Engineer: The target is the virus protein phiCh1-VP20, and the site is a mostly helical surface with both hydrophobic and polar side chains.

Target sequence: MTDRDITEYEEQEWPIEEGETQSEIEYEFLNGGSMKYLVQDPETETIMSFIAPQMGEEEKTQSERQFELNRDSIVAPELTMERWRDLRTADQIGLTNEVSEAIGLDRVLGNAVDSRDHLPDELLPE

Starting design, a 70-residue minibinder: SLLREYNFRQIKLAAENAEDEEEIEEAADYLADMFLKHAEGGFDEYLEEAKEENVKELVKKVKKKWEEKQ

Predicted complex (target, then binder):
Amino acid sequence: MTDRDITEYEEQEWPIEEGETQSEIEYEFLNGGSMKYLVQDPETETIMSFIAPQMGEEEKTQSERQFELNRDSIVAPELTMERWRDLRTADQIGLTNEVSEAIGLDRVLGNAVDSRDHLPDELLPE
Amino acid sequence: SLLREYNFRQIKLAAENAEDEEEIEEAADYLADMFLKHAEGGFDEYLEEAKEENVKELVKKVKKKWEEKQ
């Protein structure tokens, strides 16, 4: 029986302020330049669209899916399609990796990963 | 796993978007470093999953760079 003890839990001050789920990353481009991005968790729909893409009658390219993930996660400076297309491919990958880490997606994807469990077969000592 | 699917999507992105051989080489080099950092491998599985020739060719290139970096 726990009905009367819940008051202690409800009296706690909510510790989260609006915008507190934002974080800052700094990404260094291949050309040596850098940019600070303010990143925020995107809507769940954006994450699900990226992880489990729909194969309806219209199909988004992988570039469009990654652009949308970054666009919807970056608060500032705005990532436009023009700025996305200006990126060299390695920077598109690298920026996506940094943004994914900032929104915690890498934790979801990588918590089941142990470096020893994923060694390539050709690297295993035999 | 979700991590392997994520990694495969990065390979697909590079195969789709790289505009010339230099961008392909840059992307493959970055991907090889990524696979080393995370102790990832299993390139034969990626080759089996790849449906497009440009994706298969990129997987082979990443594997080669990854082996060279050992």
């Amino acid at each position: 029986m726990t009905d009367r003890d819940i008051t202690e839990y409800e009296e706690q001050e909510w510790p989260i302020e609006e915008g507190e789920t934002q974080s800052e990353i700094e990404y260094e481009f291949l050309n040596g330049g850098s940019m600070k991005y303010l990143v925020q968790d995107p809507e769940t729909e954006t994450i699900m669209s990226f992880i489990a893409p729909q194969m309806g009658e219209e199909e988004k390219t992988q570039s469009e899916r990654q652009f949308e993930l970054n666009r919807d996660s970056i608060v500032a400076p705005e990532l436009t399609m023009e700025r996305w297309r200006d990126l060299r491919t390695a920077d598109q990958i690298g920026l996506t990796n940094e943004v994914s880490e900032a929104i915690g997606l890498d934790r979801v994807l990588g918590n089941a990963v142990d470096s020893r469990d994923h060694l390539p077969d050709e690297l295993l000592p035999e | 796993s979700l991590l392997r699917e994520y990694n495969f999507r990065q390979i697909k992105l590079a195969a789709e978007n790289a505009e010339d051989e230099e961008e392909i080489e840059e992307a493959a080099d970055y991907l090889a470093d990524m696979f080393l950092k995370h102790a990832e491998g299993g390139f034969d599985e990626y080759l089996e999953e790849a449906k497009e020739e440009n994706v298969k060719e990129l997987v082979k290139k990443v594997k080669k760079k990854w082996e060279e970096k050992q």

How does each variant compare with the incumbent, the best design so far?

Analyst: Every structure and every effect on binding here is computed, not measured. The binder meets the target mainly through its first two helices, and all swaps are in the binder.

Engineer: What happens with glutamate in place of Leu2 and leucine in place of Ala18?

Analyst: The variant comes out far behind in the prediction, with no reliable placement. In the incumbent, Leu2 on helix 1 rests against target Leu109, and the backbone of loop residue Ala18 hydrogen-bonds to target Thr89. A charge probably suits that leucine poorly, though either swap could be responsible.

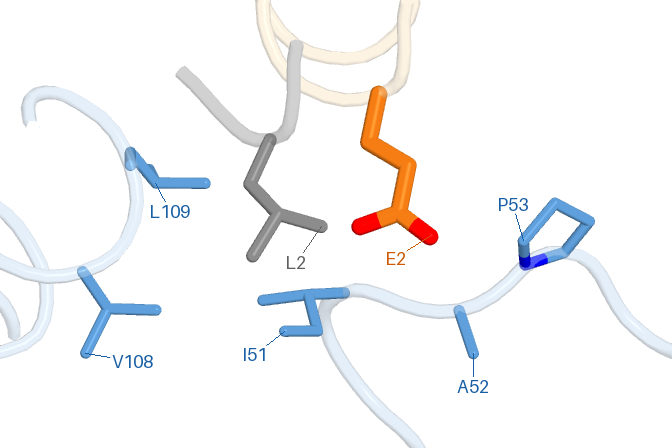
Glutamate in place of Leu2 near target Val108 and Leu109, with the old side chain gray, the new one orange and target residues blue. The close-ups each come from a single predicted structure, whose polar contacts are dashed; the description keeps to bonds found in a majority of the models.

Engineer: And isoleucine in place of Leu2, with asparagine in place of Glu26?

Analyst: Predicted binding is far worse, and the docking is uncertain. Glu26, on helix 2, lies against target Leu30 and forms a salt bridge with target Arg88. Neutral asparagine cannot supply that charge pairing, which may contribute.

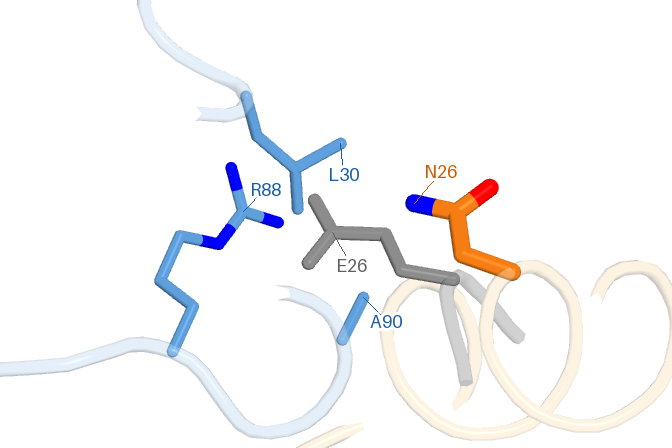
Asparagine in place of Glu26, near target Leu30 and Arg88.

Engineer: Lysine in place of Tyr6 and aspartate in place of Glu26?

Analyst: That is predicted to bind worse. On helix 1, lysine keeps tyrosine's contacts with target Asn97 and Leu109 and pairs with target Asp106, but gives up target Phe50. The shorter aspartate no longer reaches target Arg88, suggesting that length matters as well as charge.

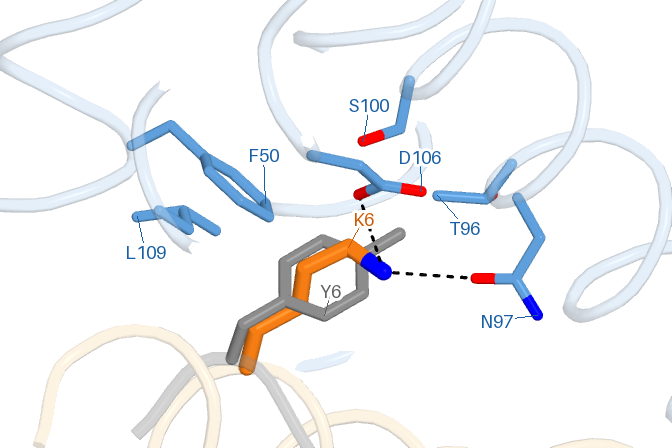
Lysine in place of Tyr6, near target Phe50, Asn97 and Asp106.

Engineer: What about glutamate in place of Leu13, leucine in place of Glu26 and phenylalanine in place of Gly42?

Analyst: It falls far behind in the prediction, without a dependable pose. Leu13, on helix 1, nestles among target Gln62, Ser63, Gln66, Gln92 and Ile93, where burying a charge is probably costly. Glu26's charge also goes, while loop residue Gly42 has no steady contact to lose.

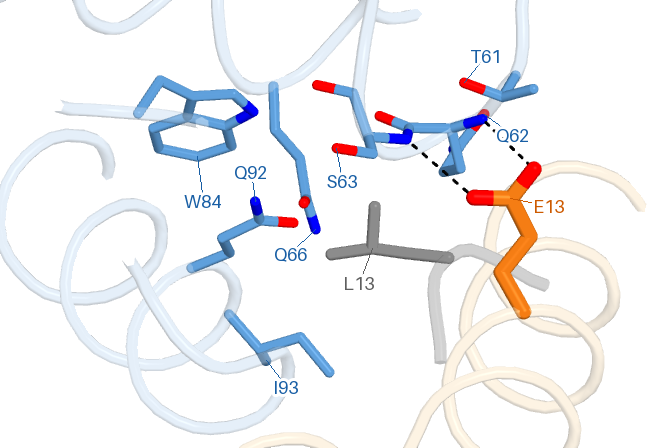
Glutamate in place of Leu13, near target Gln66, Gln92 and Ile93.

Engineer: Tyrosine in place of Arg9, tyrosine in place of Ala27 and methionine in place of Tyr30?

Analyst: Modelled binding is much worse, with no trustworthy placement. In the incumbent, Arg9 on helix 1 hydrogen-bonds to target Gln62, and Tyr30 on helix 2 to target Asn97. Nearby Ala27 grazes target Thr89, Ala90 and Ile93, so a large ring there might crowd the interface.

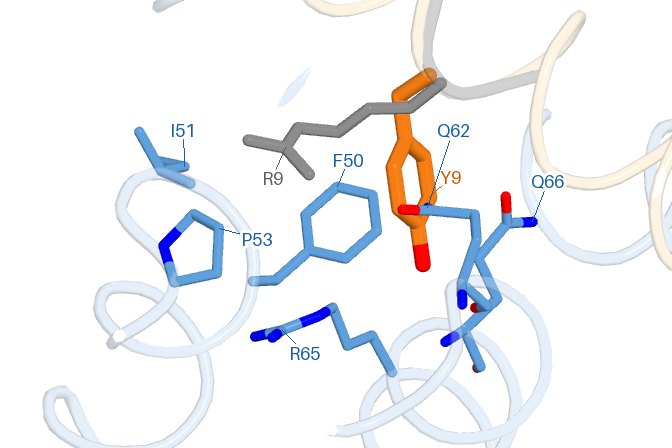
Tyrosine in place of Arg9, near target Pro53 and Gln62.

Engineer: Histidine in place of Gln10 and serine in place of Glu16, both on helix 1?

Analyst: The prediction puts this behind. Histidine keeps the hydrogen bond to target Gln66 and adds one to target Asn97. However, the short serine loses glutamate's bonds to the target backbone at Gln62 and Ser63, and binder Leu13 leaves target Ile93. Those losses may outweigh the gain.

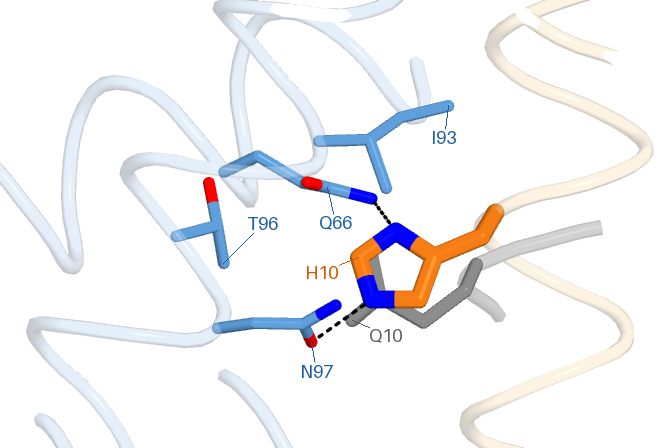
Histidine in place of Gln10, near target Gln66 and Asn97.

Engineer: Serine in place of Ala27 and valine in place of Ala39?

Analyst: It comes out about level in the prediction, so the incumbent stays. Both positions, on helix 2 and in a loop, only brush the target before and after, which may explain the tolerance.

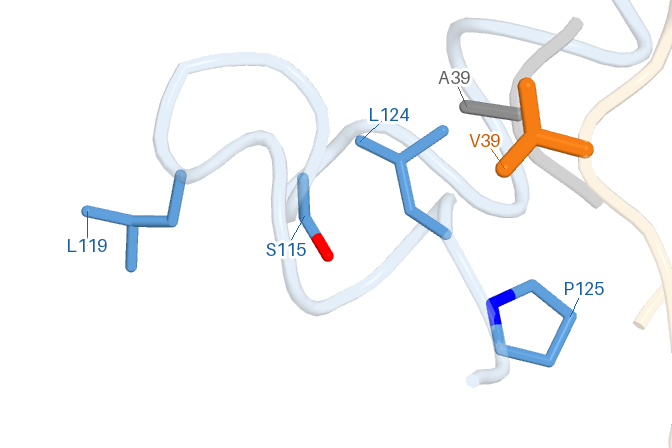
Valine in place of Ala39, near target Leu119 and Leu124.

Engineer: How about lysine in place of Arg9, phenylalanine in place of Tyr30 and tyrosine in place of Gln70?

Analyst: This is predicted to bind far worse. Lysine still touches target Gln62 but loses the hydrogen bond, along with the contact to target Pro53. Phenylalanine covers target Ile93 and Gly94 but lacks the hydroxyl for target Asn97. The terminal tyrosine newly meets target Leu124 and Pro125. These contacts don't clearly explain so large a drop.

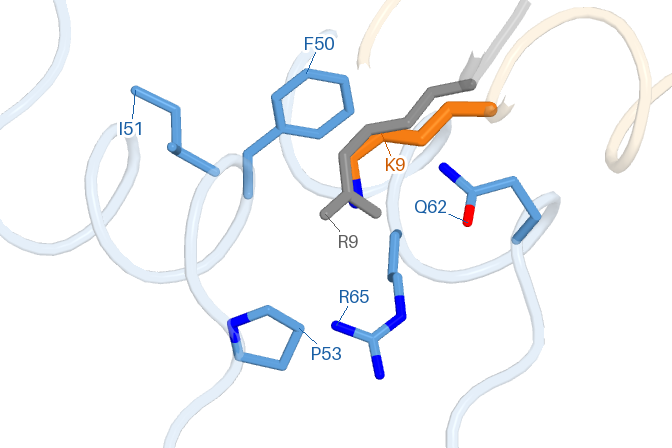
Lysine in place of Arg9, near target Pro53 and Gln62.

Engineer: Methionine in place of Glu16, glutamine in place of Glu23 and alanine in place of Gln70?

Analyst: The variant trails badly in the prediction and has no convincing pose. Glu23, on helix 2, lies against target Arg88 and hydrogen-bonds to target Thr89. Neutralizing it may weaken the attraction to that arginine, and methionine cannot reproduce Glu16's hydrogen bonds.

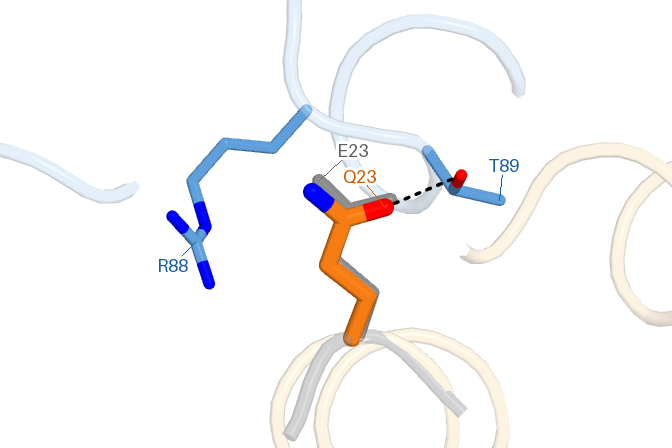
Glutamine in place of Glu23, near target Arg88 and Thr89.

Engineer: Tyrosine in place of Leu2, arginine in place of Tyr6 and glutamine in place of Arg9?

Analyst: Binding is expected to be worse. Tyr2 still meets target Leu109, and Gln9 touches target Gln62 without hydrogen bonding. Arg6 trades the target's Phe50, Leu109 and Asn97 for polar links to its Ser100 and Asp106. As with lysine, a salt bridge seems a poor substitute for the ring's packing.

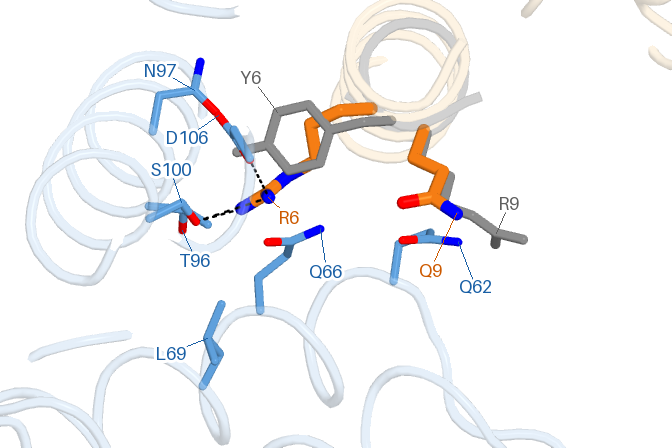
Arginine in place of Tyr6 and glutamine in place of Arg9, near target Gln62, Ser100 and Asp106, with the old binder laid onto the new pose.

Engineer: Asparagine in place of Arg9 and leucine in place of Met34?

Analyst: This comes out ahead in the prediction, and both swaps enter the incumbent. Asn9 keeps only the packing against target Gln62, while position 34 on helix 2 still just grazes target Asn97. Salt bridges appear elsewhere, from binder Glu22 to target Arg88 and binder Lys37 to target Glu101. The benefit may be indirect, through better seating of helix 2.

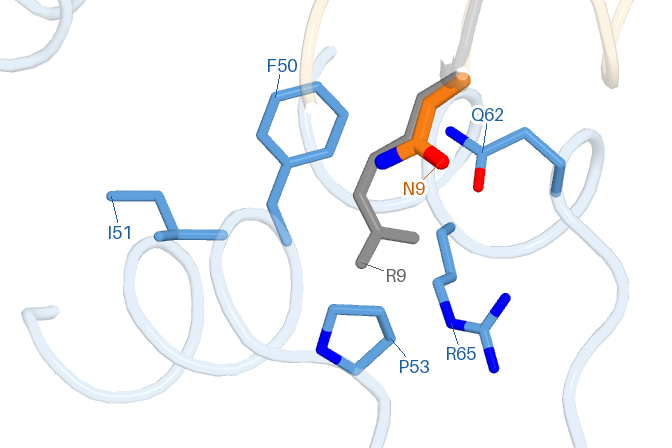
Asparagine in place of Arg9, near target Pro53 and Gln62.

Engineer: Leucine in place of Ser1, threonine in place of Asn17 and tryptophan in place of Leu31?

Analyst: Predicted binding is far worse, and the placement is unresolved. Ser1 hardly meets the target, but Asn17 on helix 1 hydrogen-bonds to target Ser63 and Gln92, and Leu31 on helix 2 sits against target Ile93. Threonine may lack the reach, and tryptophan may be too bulky.

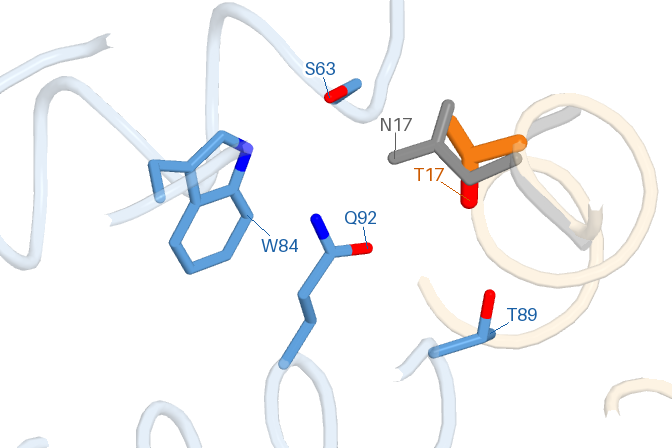
Threonine in place of Asn17, near target Ser63 and Gln92.

Engineer: What of lysine in place of Glu16 and glutamine in place of Tyr30?

Analyst: The prediction leaves it far behind. Lysine cannot accept glutamate's hydrogen bonds from the target backbone and makes no lasting contact. Glutamine keeps target Ile93 but exchanges target Gly94 for Ala90. Binder Tyr6, Gln10 and Leu13 also lose contacts, suggesting that helix 1 loosens.

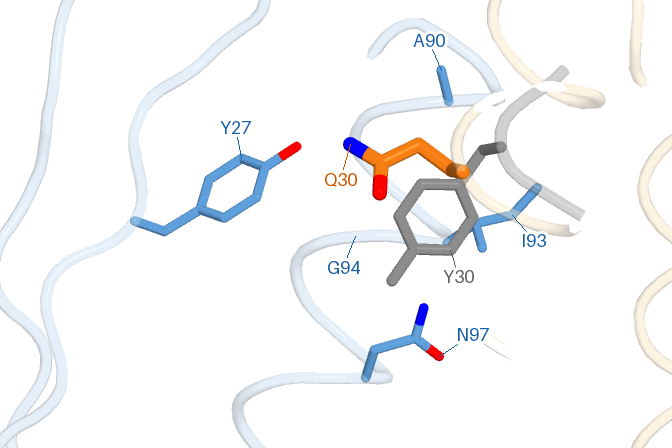
Glutamine in place of Tyr30, near target Ala90, Ile93 and Gly94.

Engineer: Methionine in place of Leu2 and asparagine in place of Lys37?

Analyst: That variant is predicted to bind much worse. The incumbent's Leu2 touches target Ile51, Leu109 and Ala112, of which methionine keeps only Leu109. Asparagine forfeits the salt bridge to target Glu101. Both losses plausibly matter.

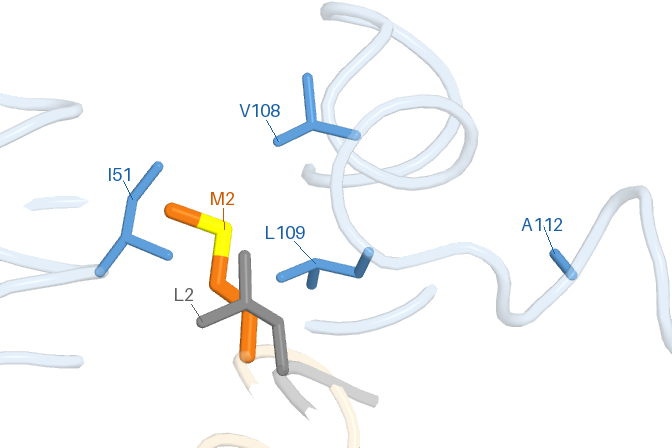
Methionine in place of Leu2, near target Ile51, Leu109 and Ala112.

Engineer: Methionine in place of Leu3, phenylalanine in place of Leu13 and lysine in place of Glu19?

Analyst: It is predicted to bind better and becomes the incumbent. Phe13 keeps leucine's neighbours and also reaches target Trp84, perhaps filling the space more fully. Met3 on helix 1 retains target Leu109, and loop residue 19 goes from no steady contact to skimming target Arg85. Binder Glu23 gains a salt bridge to target Arg88, though binder Glu16 lets go of target Gln62. No single swap can take the credit.

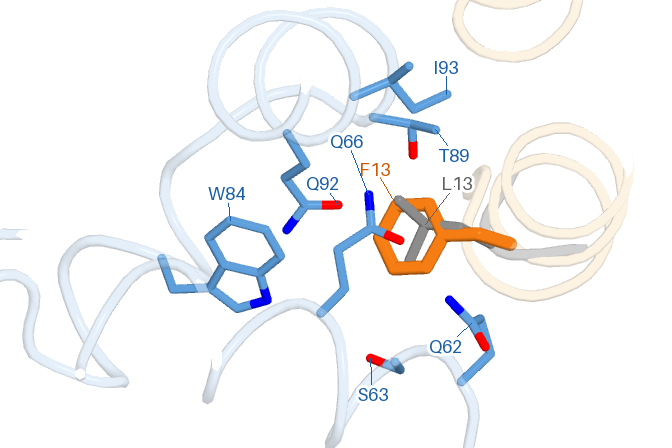
Phenylalanine in place of Leu13, near target Gln66, Trp84 and Ile93.

Engineer: Arginine in place of Ala14, glutamate in place of Leu31 and methionine in place of Leu34?

Analyst: This lands far behind in the prediction, with no credible docking. Ala14 on helix 1 lightly touches target Thr89 and Ile93, and Leu31 leans on that same isoleucine. Surrounding it with charges is probably unfavorable. Methionine restores the starting residue beside target Asn97.

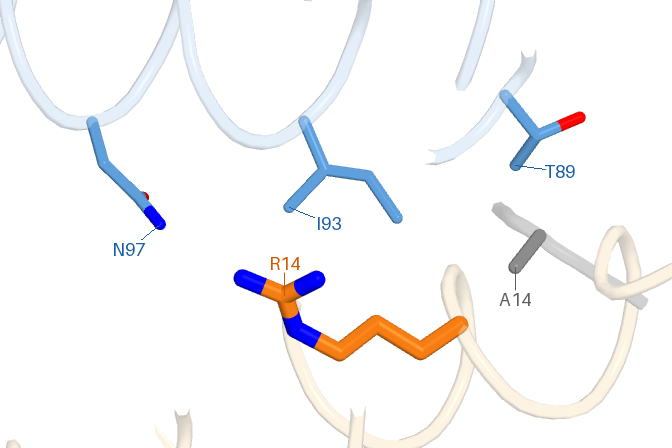
Arginine in place of Ala14, near target Thr89 and Ile93.

Engineer: Threonine in place of Tyr30 and glycine in place of Ala39?

Analyst: Predicted binding is about unchanged, and the incumbent stands. Threonine loses the hydrogen bond to target Asn97 and only skims target Ile93 and Gly94, while position 39 has no steady contact either way. Binder Leu34 now settles against target Asn97, possibly compensating. Tyr30 therefore looks dispensable here.

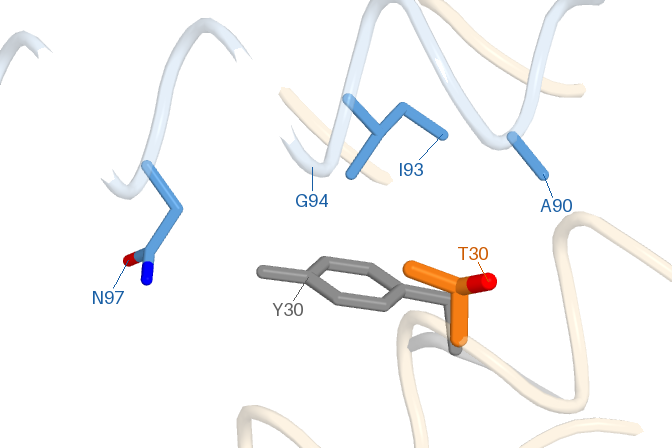
Threonine in place of Tyr30, near target Ile93, Gly94 and Asn97.

Engineer: Which design is best overall?

Analyst: The one carrying Met3, Asn9, Phe13, Lys19 and Leu34. It is predicted to bind far better than the start, with a confidently modelled interface.

Final sequence: SLMREYNFNQIKFAAENAKDEEEIEEAADYLADLFLKHAEGGFDEYLEEAKEENVKELVKKVKKKWEEKQ

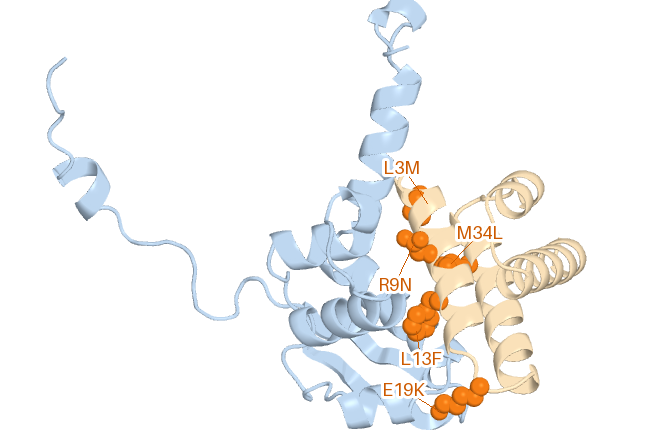
The final complex, with the target pale blue, the binder pale orange and side chains that differ from the start as orange spheres.

Engineer: So what does this target want from a binder?

Analyst: The swaps come in groups, so each preference is an inference. On helix 1, the predictions favor hydrophobic Leu2 and Met3 against target Leu109, aromatic Tyr6 against target Phe50, and Phe13 reaching target Trp84. Binder Gln10 and Asn17 supply amides for hydrogen bonds to target Gln66 and Ser63.

On helix 2, they favor glutamates at 22, 23 and 26 around target Arg88, Leu31 against target Ile93, and Lys37 opposite target Glu101. Binder positions 9 and 30 can accept some smaller side chains.

They disfavor charges at binder positions 2, 6, 13, 14 and 31, a bulky ring at 27, and swaps that remove Glu16 or the partners of target Arg88 and Glu101.